# Designing a minibinder against a bacterial DUF3024 domain-containing protein

Target, a bacterial DUF3024 domain-containing protein: MPPDVRDQVKLVCKVVGNRVTLSECRPYYNDPSSWSEMPIAQFEYSASAKVWSLYAYDRNDKRKSYSKGPLEQLIQEVDKDATGIFWG

Starting minibinder: NKEKKKKLKKIAKIAQEMLSSLGADGLEIVVEFPEDEDEDFEAFASQFTPEDLLKIAYSLYRRYKKKLKKLKKKQ

Predicted structure:
Amino acid sequence: MPPDVRDQVKLVCKVVGNRVTLSECRPYYNDPSSWSEMPIAQFEYSASAKVWSLYAYDRNDKRKSYSKGPLEQLIQEVDKDATGIFWG
Amino acid sequence: NKEKKKKLKKIAKIAQEMLSSLGADGLEIVVEFPEDEDEDFEAFASQFTPEDLLKIAYSLYRRYKKKLKKLKKKQ
Repeated sequence: MPPDVRDQVKLVCKVVGNRVTLSECRPYYNDPSSWSEMPIAQFEYSASAKVWSLYAYDRNDKRKSYSKGPLEQLIQEVDKDATGIFWG
Repeated sequence: NKEKKKKLKKIAKIAQEMLSSLGADGLEIVVEFPEDEDEDFEAFASQFTPEDLLKIAYSLYRRYKKKLKKLKKKQ
């Protein structure tokens, strides 16, 4: 993998509605003006439940329910990554 | 609602400025709005802060950078 492509990798934190999604974005090697997006984790707030939900993504980029709780706890769960699903 | 959208845009701007001062140049914040909004959006927008967004974005950015350093050392 060329070093320039590795240095161009970025994280995108996208806020849409009540959801905050963290993704890894990489430029395509043959078309650097285009970017691939691989979702890592999503945080979603529910007003009715008064709780945050944390979602992870499987190898096919399908969203899977992972945990629920206060936001600070969910951030720590992604940081620790006890199962290896967020950071591999 | 127009005011809640303005608030979220301001939150994202503040968080991005704070990230820039921390040197997090590999992290970008983007705000988008769906065509339909509901009560969850209203509740989210009334309580969500620049600090909340920064915690998500910066904490996990630092974690990602730590992962990259470990992978580099194993090579």

All structures and outcomes here are computed rather than measured, with each effect judged by comparing predicted interfaces.

## Step 1

What does G26N do in the binder loop leading into its strand?

Predicted affinity is higher, and this design becomes the running best. Glycine offers only a backbone hydrogen bond with target L11. Asparagine keeps it, rests against L11 and adds a hydrogen bond to the backbone of target V9, which probably secures this end of the strand pairing.

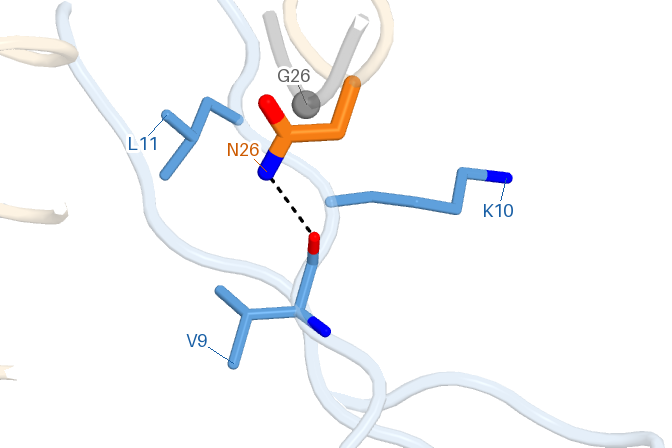
G26N beside target V9, K10 and L11, with the old side chain gray, the new one orange and target residues blue. Each close-up shows one of several predicted models, with close polar atoms joined by dashes; the text counts only contacts that most of the models share.

## Step 2

How does I29W, in the binder's strand, compare?

It gives far lower predicted affinity and is dropped. I29 only grazes target C13, yet with tryptophan the binder cannot be placed reliably. The contacts do not explain this, though the large ring may disturb the binder's own fold.

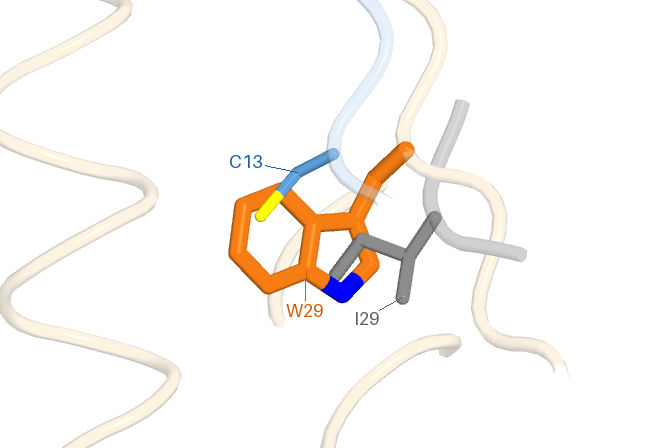
I29W near target C13.

## Step 3

What follows from N26Q+E39Y+K55R?

Predicted affinity is far lower, so none is kept. Q26 retains both hydrogen bonds but no longer nestles against target L11. In the second helix, Y39 trades a faint contact with target A47 for one with G17, while in the third, R55 leaves the salt bridge with target E72 for I75. Binder D40 and F41 also lose their hold on the target's G17, N18 and A47, which may matter, but no single substitution can be blamed.

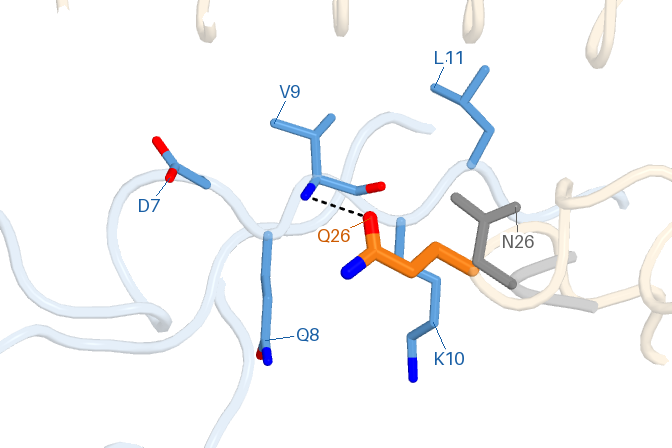
N26Q with target residues D7 through L11.

## Step 4

Where does F41K+L53V+L60Y leave the design?

The running best stays, as predicted affinity is much lower. K41 and V53 give up contacts with target G17 and V15, respectively. In the third helix, Y60 keeps leucine's target partners L11, L22 and W87, adds C13 and I40, and hydrogen-bonds to the S23 backbone. Either the losses or crowding by tyrosine could be responsible.

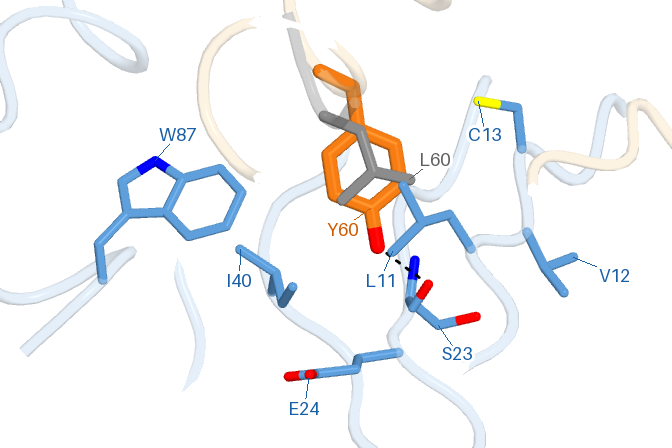
L60Y among target L11, C13, S23, I40 and W87.

## Step 5

What happens with K55G+Y61L+R62K, all in the binder's third helix?

This trio has far lower predicted affinity and is set aside. G55 loses the salt bridge to target E72, L61 hardly reaches target L11 where tyrosine lay against it, and K62 preserves the salt bridge to target D79. Thinner packing and a helix loosened by glycine are both plausible causes.

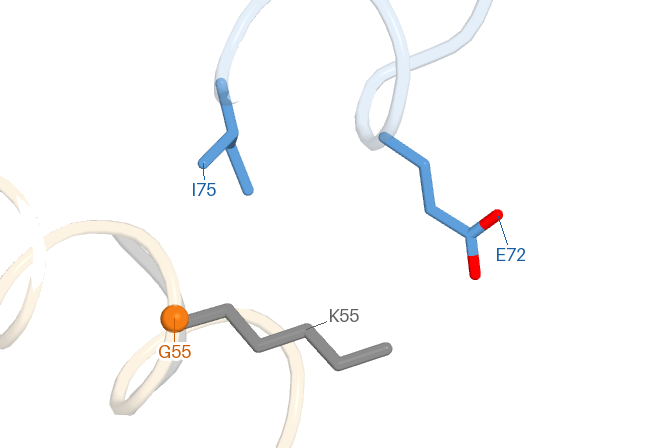
K55G near target E72 and I75.

## Step 6

How does the binder respond to E28A+V30I+R63M?

Predicted affinity is far lower, and the running best is unchanged. No dependable bound arrangement emerges. Previously, binder E28 and V30 paired through their backbones with target L11, C13 and V15, while R63 lay against target W87 and hydrogen-bonded to the D79 and K80 backbones. Methionine cannot make those side-chain bonds, but the strand substitutions may contribute too.

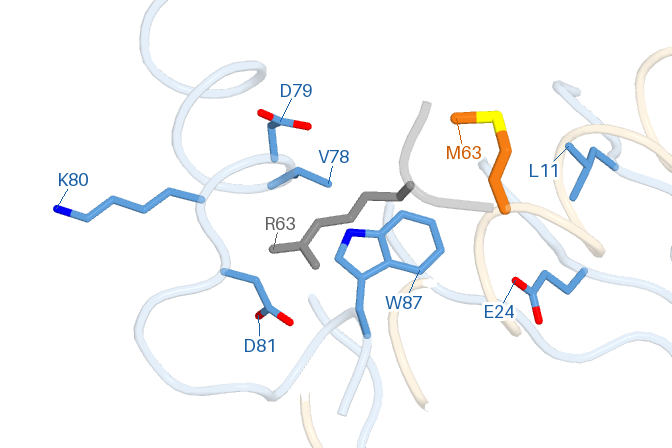
R63M laid onto the earlier design's pose, near target D79, K80 and W87.

## Step 7

What is the effect of E32R+L53F+R63I?

The set is discarded for much lower predicted affinity. The binder's position is again uncertain, so only the old contacts offer clues. E32 formed a salt bridge with target K14, which arginine would probably repel. Phenylalanine may be too large for the place L53 held against target V15, and isoleucine lacks R63's hydrogen-bonding group.

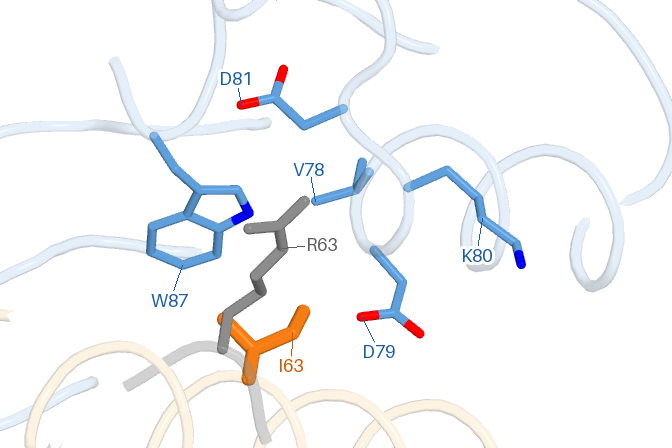
R63I near target D79, K80 and W87.

## Step 8

What does I56D do in the third helix?

Predicted affinity is far lower, and isoleucine stays. I56 sits in a hydrophobic patch formed by target V20, L22, F43, L71 and I75. With aspartate, no convincing complex is predicted, probably because burying a charge among nonpolar side chains is costly.

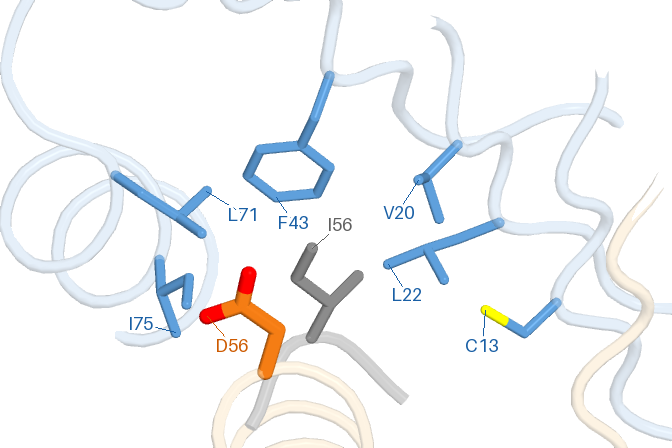
I56D laid onto the earlier design's pose, among target V20, L22, F43, L71 and I75.

## Step 9

How does P34E+L60A+Y64F fare?

With higher predicted affinity, it becomes the running best. In the loop after the strand, E34 exchanges proline's contact with target G17 for one with V16 and a salt bridge to R19. A60 lets go of target L11 but still meets L22 and W87. F64 keeps tyrosine's contacts with target V9 and L11 and adds K10 and E24. Binder K67 also moves away from the like-charged target R26. Better charge pairing and a roomier fit may both help, but credit belongs to the set.

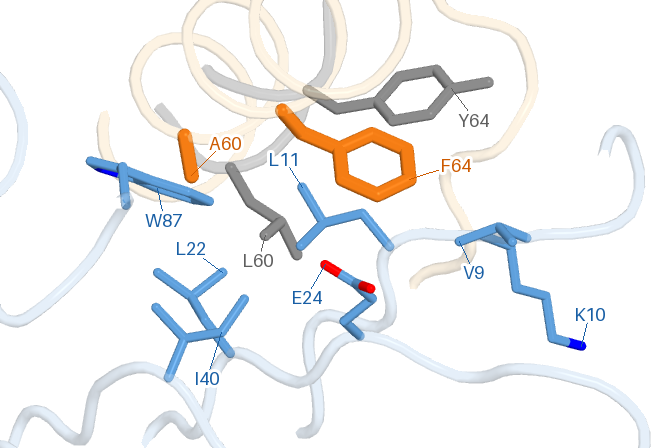
L60A and Y64F beside target V9, K10, L11, L22, E24 and W87.

## Step 10

What comes of L27F+S59V+A60H?

Predicted affinity is lower, so the running best holds. On the strand, F27 adds target C13 to its contact with L11. V59 sits more closely than serine against target I75 and D79. H60 extends beyond target L22 and W87 to F43, I75, V78 and D79, hydrogen-bonding to the I75 backbone, while binder F48 loses target V20. The extra contacts may reflect crowding rather than a good fit.

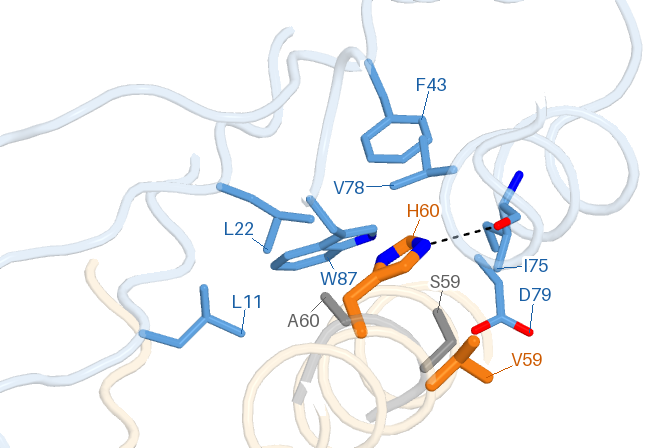
A60H and S59V near target L22, F43, I75, V78, D79 and W87.

## Step 11

What does S59V do alone?

Predicted affinity is about the same, and it is not carried forward. Valine settles against target I75 and D79, which serine only brushes. Elsewhere, binder N26 loses its hydrogen bond to target V9, and A57 its contact with target C13. Gains and losses may cancel.

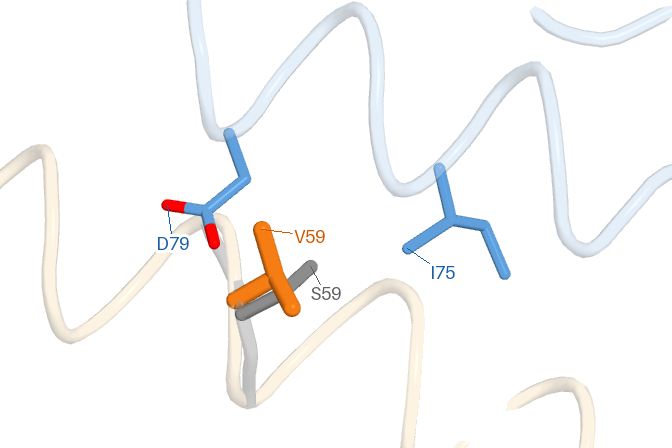
S59V beside target I75 and D79.

## Step 12

How does E34Y+K67Q+K72A compare?

There is little change in predicted affinity, so the running best remains. Y34 gives up the salt bridge to target R19 but lies along V16 and G17. Q67 swaps a salt bridge with target E24 for contact with W87 and a hydrogen bond to its backbone. A72 skims target R6, where lysine had no lasting partner. Both salt bridges appear replaceable, at least in this combination.

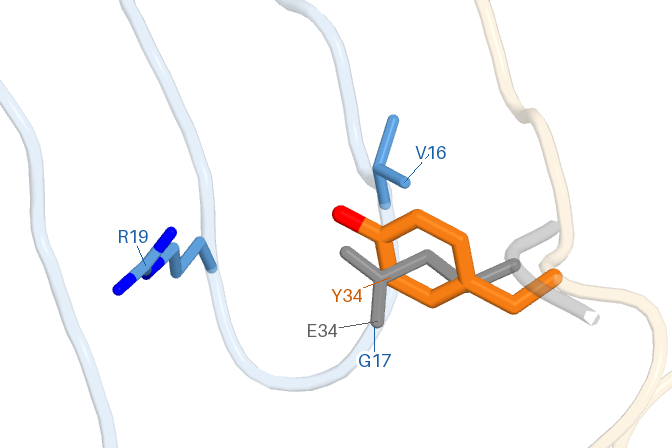
E34Y with target V16, G17 and R19.

## Step 13

What is the result of A60H by itself?

Predicted affinity is far lower, and alanine is retained. Histidine makes the same added contacts as in step 10, including the hydrogen bond to target I75, and binder F48 again loses target V20. A bulky, polar ring probably suits this largely nonpolar pocket poorly. That makes A60H the likely source of the decline in step 10, though the contacts do not show why that decline is smaller.

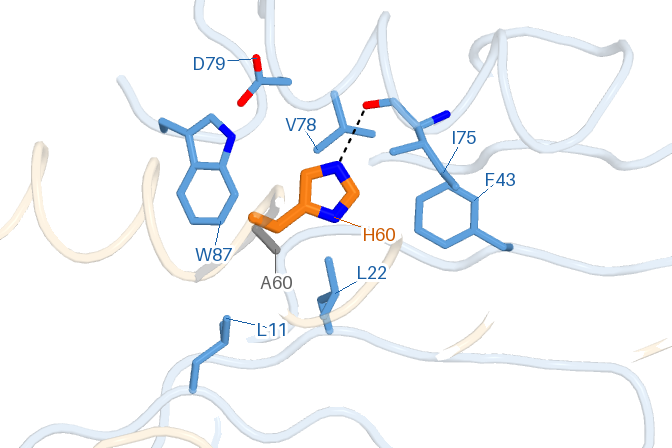
A60H among target L22, F43, I75, V78, D79 and W87.

## Step 14

What happens with K55R alone?

It leaves predicted affinity essentially unchanged and is not adopted. Arginine keeps lysine's salt bridge to target E72 and lies more closely against that residue. Either positive side chain seems acceptable, so K55R by itself is unlikely to explain step 3.

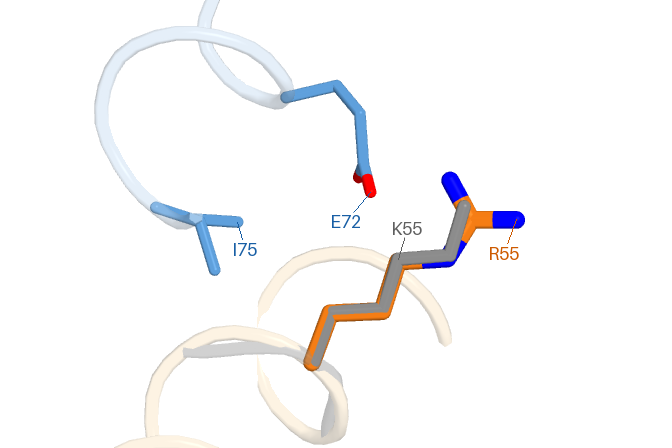
K55R near target E72 and I75.

## Step 15

Where does E37L+D40F+Q75L lead?

It leads to much lower predicted affinity, and all three are dropped. In the binder loop, L37 meets target V16 and R19, where glutamate only grazed G17. F40 still touches target N18 but loses aspartate's hydrogen bond to the A47 backbone. Binder position 75 has no stable target partner either way. Binder F41, A43 and F44 each lose a contact, suggesting that the second helix shifts.

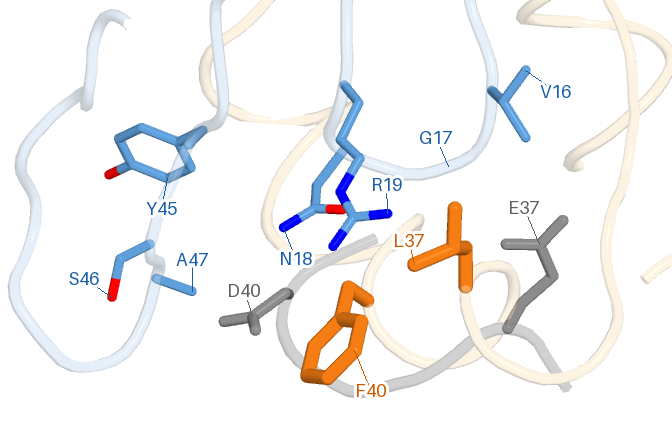
D40F and E37L near target V16, G17, N18, R19 and A47.

## Step 16

What does K55N change?

Predicted affinity stays about level, and lysine is kept. Asparagine loses the salt bridge to target E72 and makes only slight contact with target I75. The bridge therefore seems dispensable, and its loss alone probably does not account for steps 3 or 5.

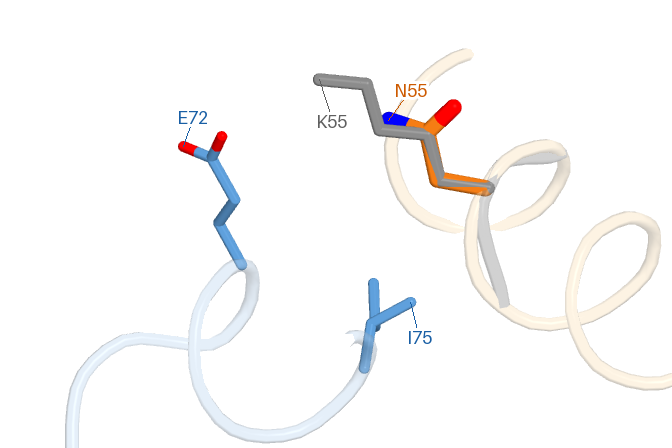
K55N near target E72 and I75.

## Step 17

How does D40L, in the second helix, turn out?

Predicted affinity is far lower, leaving the running best in place. Leucine preserves contact with target N18 but cannot hydrogen-bond to the A47 backbone. Binder F41, F44 and I56 lose contacts with target G17, Y45 and L71, respectively. Together with step 15, this suggests that aspartate positions the helix in a way nonpolar side chains cannot.

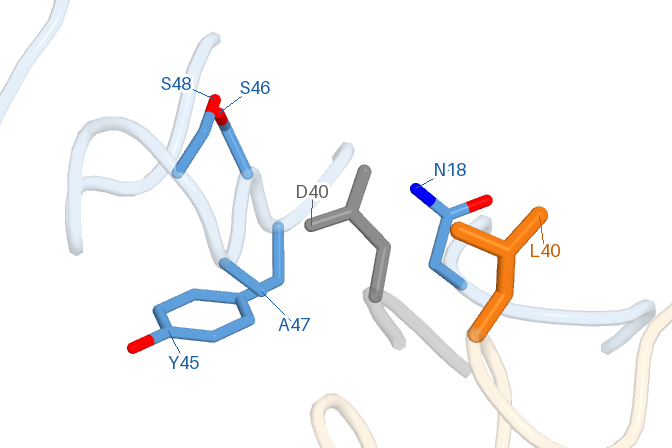
D40L near target N18, Y45, S46 and A47.

## The final design

The overall best comes from step 9 and carries G26N+P34E+L60A+Y64F. Its interface is predicted with confidence, and its predicted affinity is far higher than that of the starting design.

Final minibinder: NKEKKKKLKKIAKIAQEMLSSLGADNLEIVVEFEEDEDEDFEAFASQFTPEDLLKIAYSAYRRFKKKLKKLKKKQ

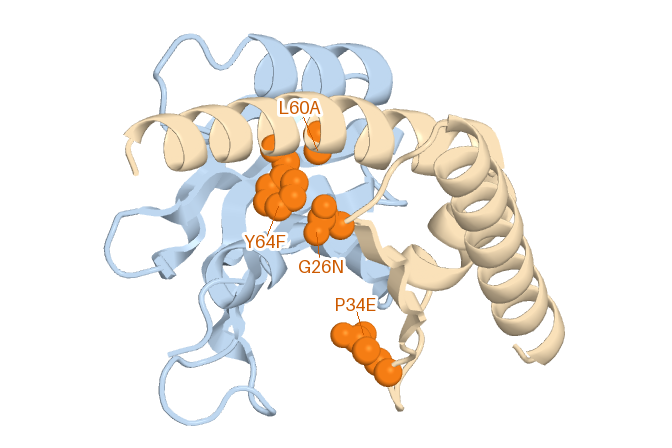
The final complex, with the target pale blue, the binder pale orange and side chains that differ from the start as orange spheres.

## What this target wants from a binder

The predictions favor a strand that pairs with target L11, C13 and V15 through the backbones of binder positions 26, 28, 30 and 32. Asparagine at 26 adds a hydrogen bond to target V9, and binder glutamates 28, 32 and 34 complement target K10, K14 and R19, although the last pairing appears replaceable.

They also favor a nonpolar core, with binder I56 in the patch around target V20, L22 and F43, and binder F44 and F48 against target V20 and W52. Alanine at 60 and phenylalanine at 64 suit the modelled interface, though they were tested only together with P34E.

Among polar residues, binder D40 is favored for its hydrogen bond to the target A47 backbone. Binder R63, beside target D79 and W87, looks worth keeping, but was never changed alone. Positions 55 and 59 allow some variation.

The predictions argue against tryptophan at binder position 29, a nonpolar side chain at 40, a negative charge at 56, and histidine or possibly other bulky polar rings at 60. Additional contacts do not by themselves mean higher predicted affinity.